# Editing a nanobody against the toxin RelE

The starting design is a 122-residue nanobody that sits against the mRNA interferase toxin RelE through its CDR2 and CDR3 loops.

Target sequence: MTYSLEFDRRALKEWNKLGDTLRQQFKKKLAEVLENPRIEANRLRQLPDCYKLKLRSAGYRLIYQVLDQEVVVFVVAIGKREREAAYQDAQDRISQQPADSLNLP

Starting design: EVQLVESGGGVVQPGRSLRLSCAASGFTFRHSPMHWVRQAPGKGLEWIGNIRRLGFTYYNPSLKSLVTISRDDSTNTLYLQMNSLRAEDTAIYYCARGPPLQFPEEMNFDSWGKGTLVTVSS

The predicted pose of the binder on its target:
């Protein structure tokens, strides 16, 4: 079953600030991720069930969390590679999640 | 066969509130992003907002303080709550289904209801 895609509210704001070219590049990668989201080479060791996607030439990273029970890929943070901003944002946002899986609106 | 049936429209006085319903059948409702769209007389379509799987919502910024979208996956029903109605809110209101994979800014719809008329009469 293909995973559904959802965004943390803060990651959604970051997504909306991307230019259309960057969004299209991420969309291609996310479509592949939704079919097989646990790609070991992209796993983040310090964040449980989290993985990264990179846009090589653009210097952007996207961090997502895999929620197997909900069958959801949950985008947690998007940012430029510089200063590990996306990683730090993801760590902060995950630490603020309720003990039960998703932060629903 | 996919069916979307809106209800709850009618004539209401300005300043009042109204809740519209959209009954869905023929697909796995809880997995689909659902949208509300309206068309005022003589105008184009205006996107109101959507609700995604797990209840995440996104609204047209010009309307976000006036509307609330919700869903009940146990009854396959989409709702639109509208408050402080004005004459310019007179329109046909449609529910619409997004494709299974729909990115948050995308406005493509693969199924539509027939609409329900809301008339705000002073």
């Amino acid at each position: 079953m293909t995973y559904s895609l959802e965004f943390d509210r803060r990651a959604l704001k970051e997504w909306n600030k991307l230019g259309d070219t960057l969004r299209q590049q991420f969309k291609k990668k996310l479509a592949e991720v939704l079919e097989n989201p646990r790609i070991e080479a992209n796993r983040l060791r310090q964040l449980p069930d989290c993985y990264k996607l990179k846009l090589r030439s653009a210097g952007y990273r996207l961090i997502y969390q895999v929620l197997d029970q909900e069958v959801v890929v949950f985008v947690v943070a998007i940012g430029k590679r510089e200063r590990e901003a996306a990683y730090q944002d993801a760590q902060d946002r995950i630490s603020q999640q309720p003990a039960d899986s998703l932060n629903l609106p | 066969e996919v069916q979307l049936v809106e209800s709850g429209g009618g004539v209401v006085q300005p300043g009042r509130s109204l809740r519209l319903s959209c009954a869905a059948s023929g697909f796995t409702f809880r997995h689909s992003p659902m949208h509300w769209v309206r068309q005022a007389p003589g105008k184009g379509l205006e996107w109101i907002g959507n609700i995604r799987r797990l209840g995440f919502t996104y609204y047209n910024p010009s309307l976000k303080s006036l509307v609330t979208i919700s869903r009940d996956d146990s009854t396959n029903t989409l709702y639109l709550q509208m408050n402080s109605l004005r004459a310019e809110d007179t329109a046909i209101y449609y529910c619409a289904r997004g494709p299974p994979l729909q990115f948050p800014e995308e406005m493509n719809f693969d199924s539509w209801g027939k609409g329900t008329l809301v008339t705000v009469s002073s």

Every structure here is modeled, and every statement about binding is a prediction drawn from those models, not a measurement. Numbering is sequential along each chain and follows no antibody scheme.

Binder CDR2 lies along the target's strands, where its R52 pairs with target E6 and its R53 hydrogen-bonds to target S4 and the E70 backbone. In CDR3, binder L101, F103 and P104 cover a largely nonpolar patch of helix and strand, while binder E105 and E106 meet positive charges beside it.

## 1. F103L

Binder F103 rests against target L5, W15, K27 and L30, and the edit replaces its ring with leucine. In short, F103L likely binds far worse than the parent sequence, meaning the best design so far, here the starting one.

The variant cannot be placed reliably on the target. Leucine is hydrophobic too, but may be too small to fill this site.

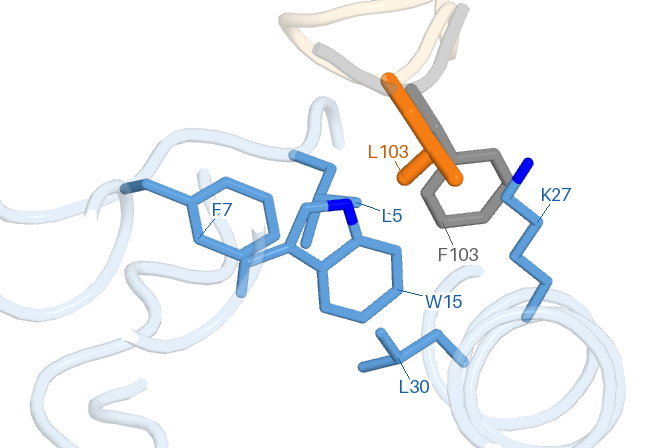
F103L is laid onto the earlier design's pose, with the old side chain gray, the new one orange, and target L5, F7, W15, K27 and L30 blue. The close-ups each come from a single predicted structure, whose polar contacts are dashed; a bond that most other predictions lack is treated as absent in the text.

## 2. Y58N

Binder Y58 lies against target L12, and the edit substitutes a small polar amide. Predicted affinity for Y58N improves over the parent sequence, so the edit is carried forward.

N58 only grazes target R9 and L12, and binder F56 loses contact with target P105. The tyrosine ring appears dispensable, although the contacts do not explain the gain.

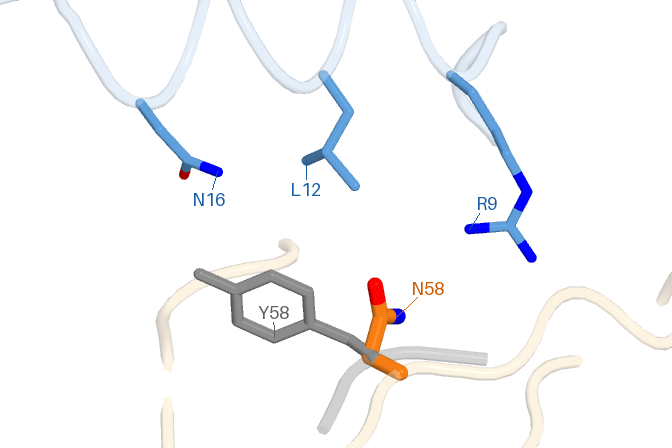
Y58N is shown with target R9, L12 and N16.

## 3. R52N

Binder R52 lies along target E6, forms a salt bridge with it, and hydrogen-bonds to the target L5 backbone. The shorter, neutral R52N variant is predicted to bind far less strongly than the parent sequence.

N52 keeps only a hydrogen bond to E6. Binder R53 picks up a salt bridge to E6, but this apparently cannot replace the reach and charge of arginine at position 52.

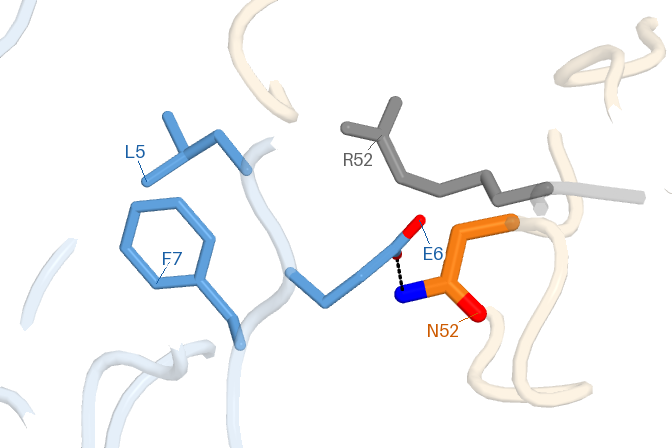
R52N is shown with target L5, E6 and F7.

## 4. F103M

Flexible methionine replaces the binder ring that contacts target L5, W15, K27 and L30. With F103M in place, predicted binding is far weaker than for the parent sequence.

M103 retains the other partners but misses L30, and binder E105 loses its salt bridge to target K27. Together with F103L, this suggests that the site needs phenylalanine's broad, rigid shape as well as its hydrophobicity.

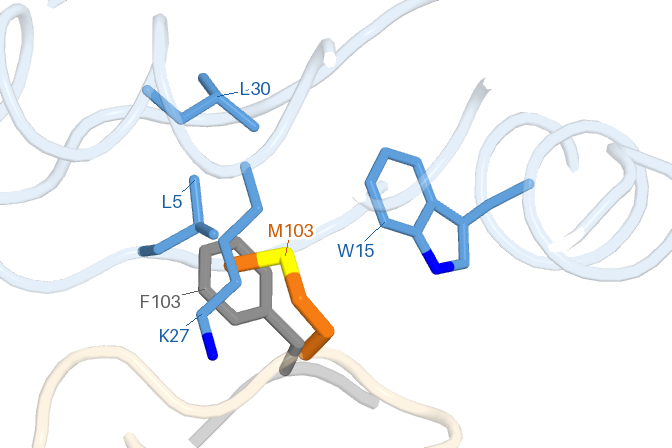
F103M is shown with target L5, W15, K27 and L30.

## 5. E105L

Binder E105 hydrogen-bonds to target W15 and forms salt bridges with target R23 and K27. E105L leaves the binder's modeled hold far looser than that of the parent sequence.

No dependable bound arrangement emerges. Leucine offers neither a charge nor a hydrogen-bonding group, which probably leaves these target side chains short of partners.

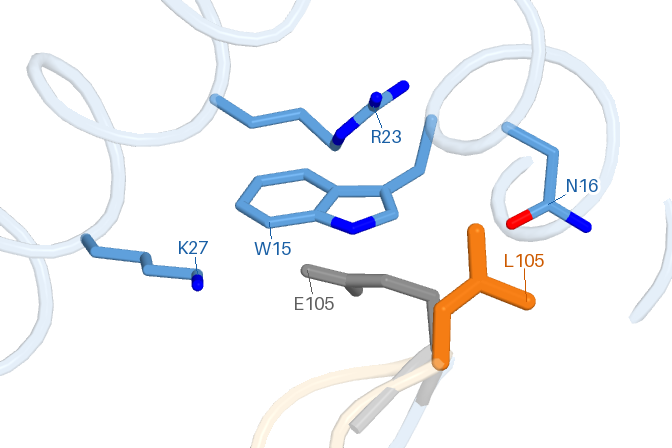
E105L is shown with target W15, N16, R23 and K27.

## 6. P104L

Binder P104 nestles against target F7, L12 and W15, and the edit introduces a larger nonpolar side chain. The forecast for P104L is much worse binding than the parent sequence.

The variant's placement is uncertain. Proline restricts the backbone, so it may both fit this patch and hold its binder neighbors F103 and E105 in position.

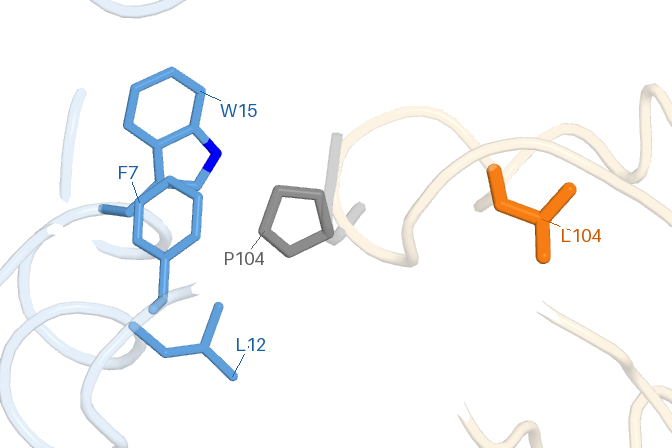
P104L is laid onto the earlier design's pose beside target F7, L12 and W15.

## 7. E106D

Binder E106 forms a salt bridge with target K27, and aspartate carries the same charge on a side chain one carbon shorter. Computed affinity for E106D declines steeply from the parent sequence.

D106 still pairs with K27, so the contacts do not account for the loss. Shorter reach might strain the pairing or the loop.

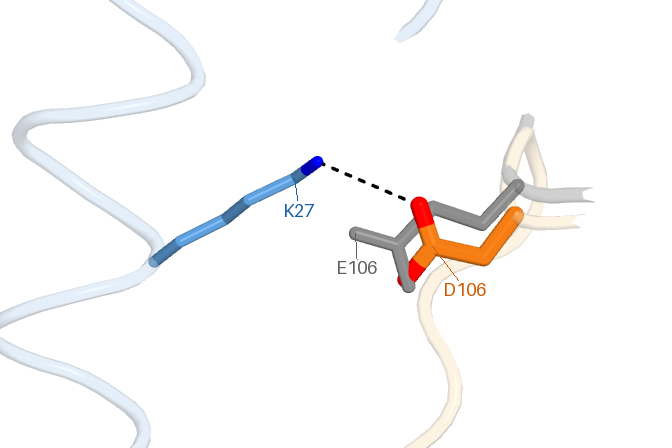
E106D is shown with target K27.

## 8. E106T

This edit exchanges the same binder glutamate, a partner of target K27, for neutral, branched threonine. The E106T variant is expected to bind much less strongly than the parent sequence.

The model finds no convincing way to seat it. A plausible cause is that threonine lacks both the length and the charge for the salt bridge.

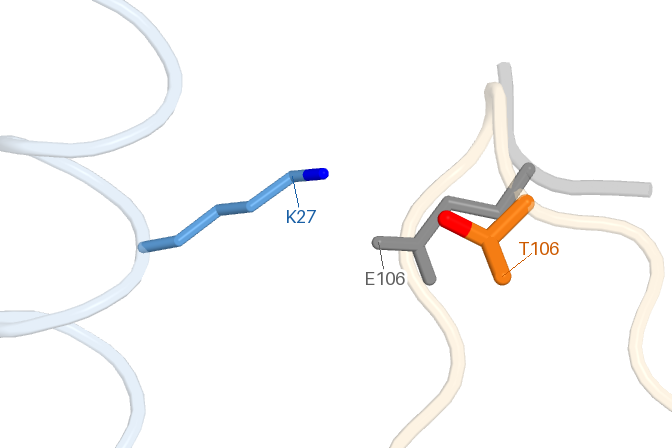
E106T is shown with target K27.

## 9. E105W

Tryptophan replaces the binder glutamate that links target W15, R23 and K27. With E105W in place, modeled binding is far weaker than for the parent sequence.

Its contacts cannot be assigned with confidence. An aromatic ring can interact favorably with cations, but this result and E105L both point to a need for the carboxylate.

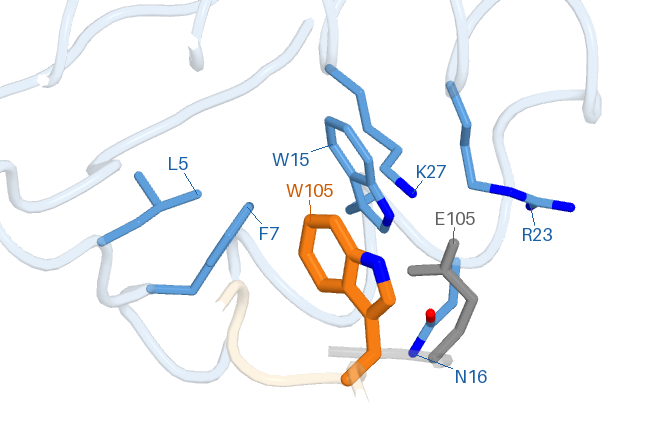
E105W is shown with target residues including W15, R23 and K27.

## 10. R52D

The edit reverses the charge of binder R52, which engages target E6 and the L5 backbone. R52D leaves the predicted grip far looser than that of the parent sequence.

No trustworthy complex results. Aspartate probably repels E6 and, like asparagine, is too short to reproduce arginine's contacts.

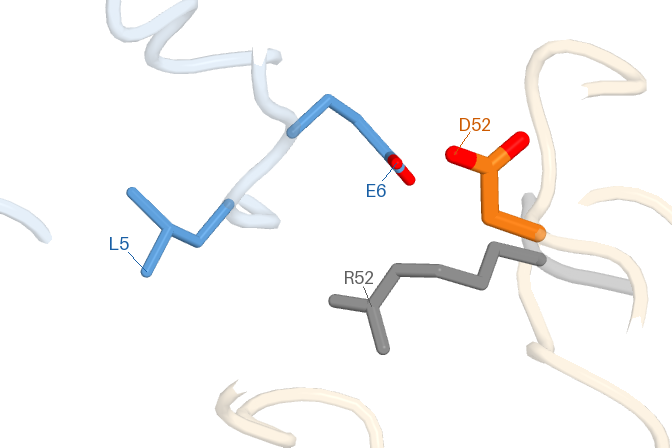
R52D is shown with target L5 and E6.

## 11. L54F

In the parent sequence, binder L54 touches target V72, and the edit enlarges it to an aromatic ring. Put briefly, L54F is predicted to bind worse.

F54 keeps V72 and adds target E6, but binder F56 loses its packing against E6, as does binder R53 against target S4. The extra bulk seems to displace its neighbors.

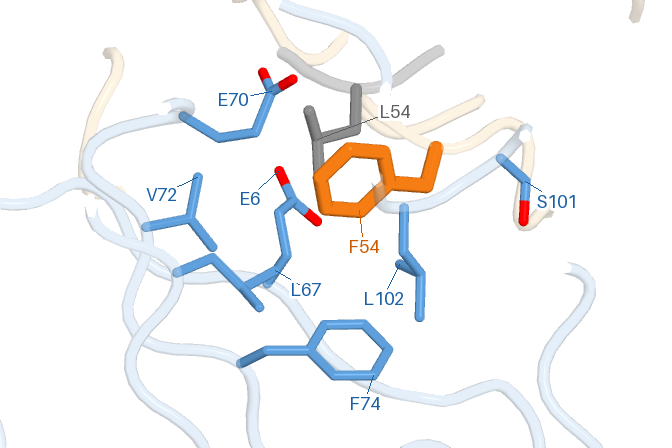
L54F is shown with target residues including E6, E70, V72 and F74.

## 12. F56E

Binder F56 leans on target E6 and F74, and the edit trades its ring for an acid. Predicted affinity for F56E falls below that of the parent sequence.

E56 makes only glancing contact with target L12, while binder R53 and L54 take up contacts with E6 and F74, respectively. Lost ring packing is the likely cost, perhaps with some repulsion from E6.

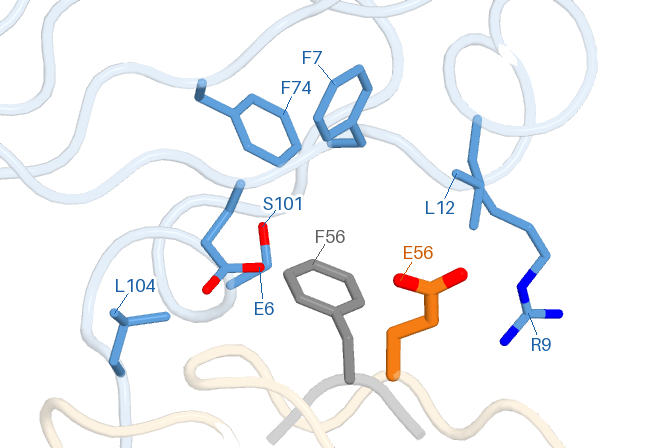
F56E is shown with target residues including E6, L12 and F74.

## 13. F56G

Glycine removes the binder side chain that covers target E6 and F74. The F56G variant is computed to bind far less strongly than the parent sequence.

G56 scarcely reaches target L12. Some contacts form elsewhere, but binder R52, L54 and L101 lose packing against target E6, V72 and L5, respectively. Both edits at position 56 suggest that the ring matters, and glycine may also slacken the loop.

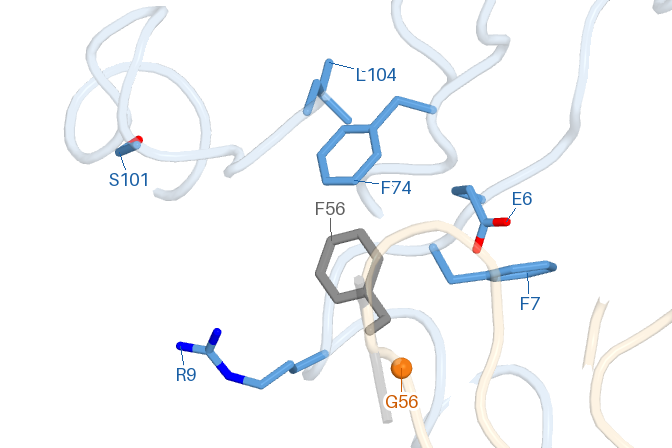
F56G is shown with target residues including E6, F7 and F74.

## 14. N58V

Binder N58 brushes target R9 and L12, and the edit makes it a nonpolar valine. With N58V in place, expected binding is much weaker than for the parent sequence.

V58 only skims L12, and binder E105 loses its salt bridge to target R23. Valine branches right next to the backbone, which might alter how the binder sits.

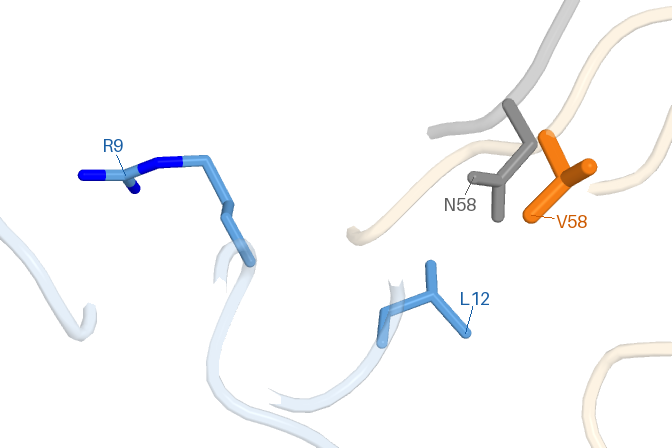
N58V is shown with target R9 and L12.

## 15. N58L

Leucine, one carbon larger than valine, replaces the same binder asparagine near target R9 and L12. N58L leaves the predicted hold tighter, and this variant becomes the parent sequence.

L58 itself has only faint contact with L12. Binder R53 gains a hydrogen bond to the target V71 backbone but loses packing against target S4, and binder R52 gives up its bond to target L5 and its packing against target E6. Leucine branches farther out than valine and may allow a better seating, although this mixed exchange does not clearly explain the gain.

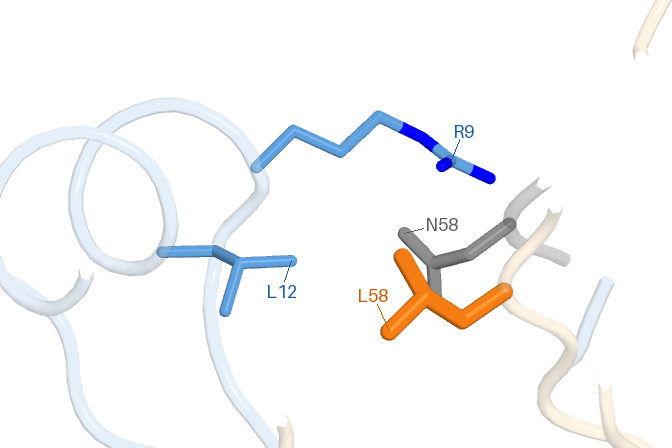
N58L is shown with target R9 and L12.

## 16. E106W

The edit puts bulky tryptophan where binder E106 pairs with target K27. The prediction for E106W is far worse binding than the parent sequence.

The variant has no well-defined position on the target. It presumably loses the salt bridge and may also crowd the loop.

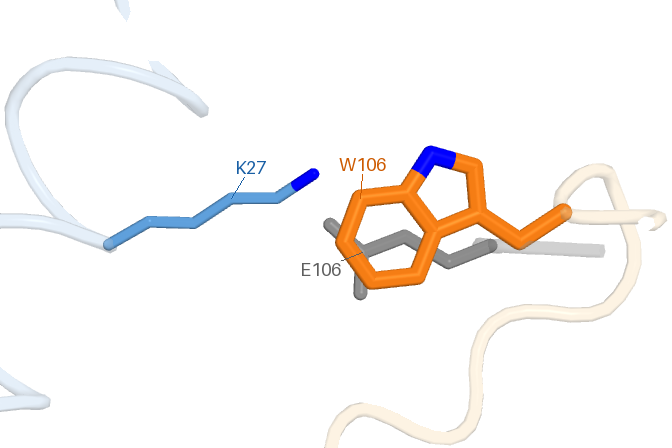
E106W is laid onto the earlier design's pose beside target K27.

## What RelE wants from a binder

The best design is variant 15. Reached through Y58N and then N58L, it differs from the start only by Y58L, yet it is predicted to bind far better, with a confidently modeled interface.

Final design: EVQLVESGGGVVQPGRSLRLSCAASGFTFRHSPMHWVRQAPGKGLEWIGNIRRLGFTLYNPSLKSLVTISRDDSTNTLYLQMNSLRAEDTAIYYCARGPPLQFPEEMNFDSWGKGTLVTVSS

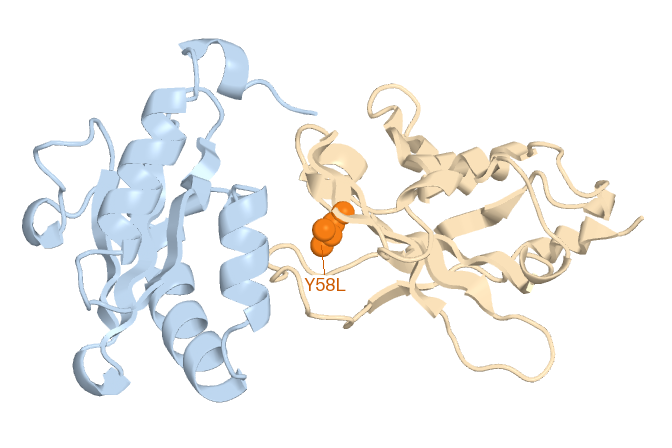
The final complex shows the target in pale blue and the binder in pale orange, with the Y58L side chain as orange spheres.

The predictions favor a CDR3 that combines close nonpolar fit with acidic side chains. Binder F103 supplies a ring against target L5, W15, K27 and L30, and binder P104 fits against target F7, L12 and W15. Glutamates at binder positions 105 and 106 pair with target K27, with E105 also reaching target R23 and W15.

In CDR2, they favor arginine at 52 opposite target E6, leucine over phenylalanine at 54, and a ring at 56. Leucine is the best residue tried at 58, despite little direct contact. Binder R53 and L101 also touch the target, but their preferences are untested.

The predictions argue against removing the charges at 52, 105 or 106, losing the rings at 56, 103 or 104, and placing valine at 58. Even seemingly conservative edits, such as F103L and E106D, carry a large predicted cost, so side-chain length and shape appear to matter alongside chemical class.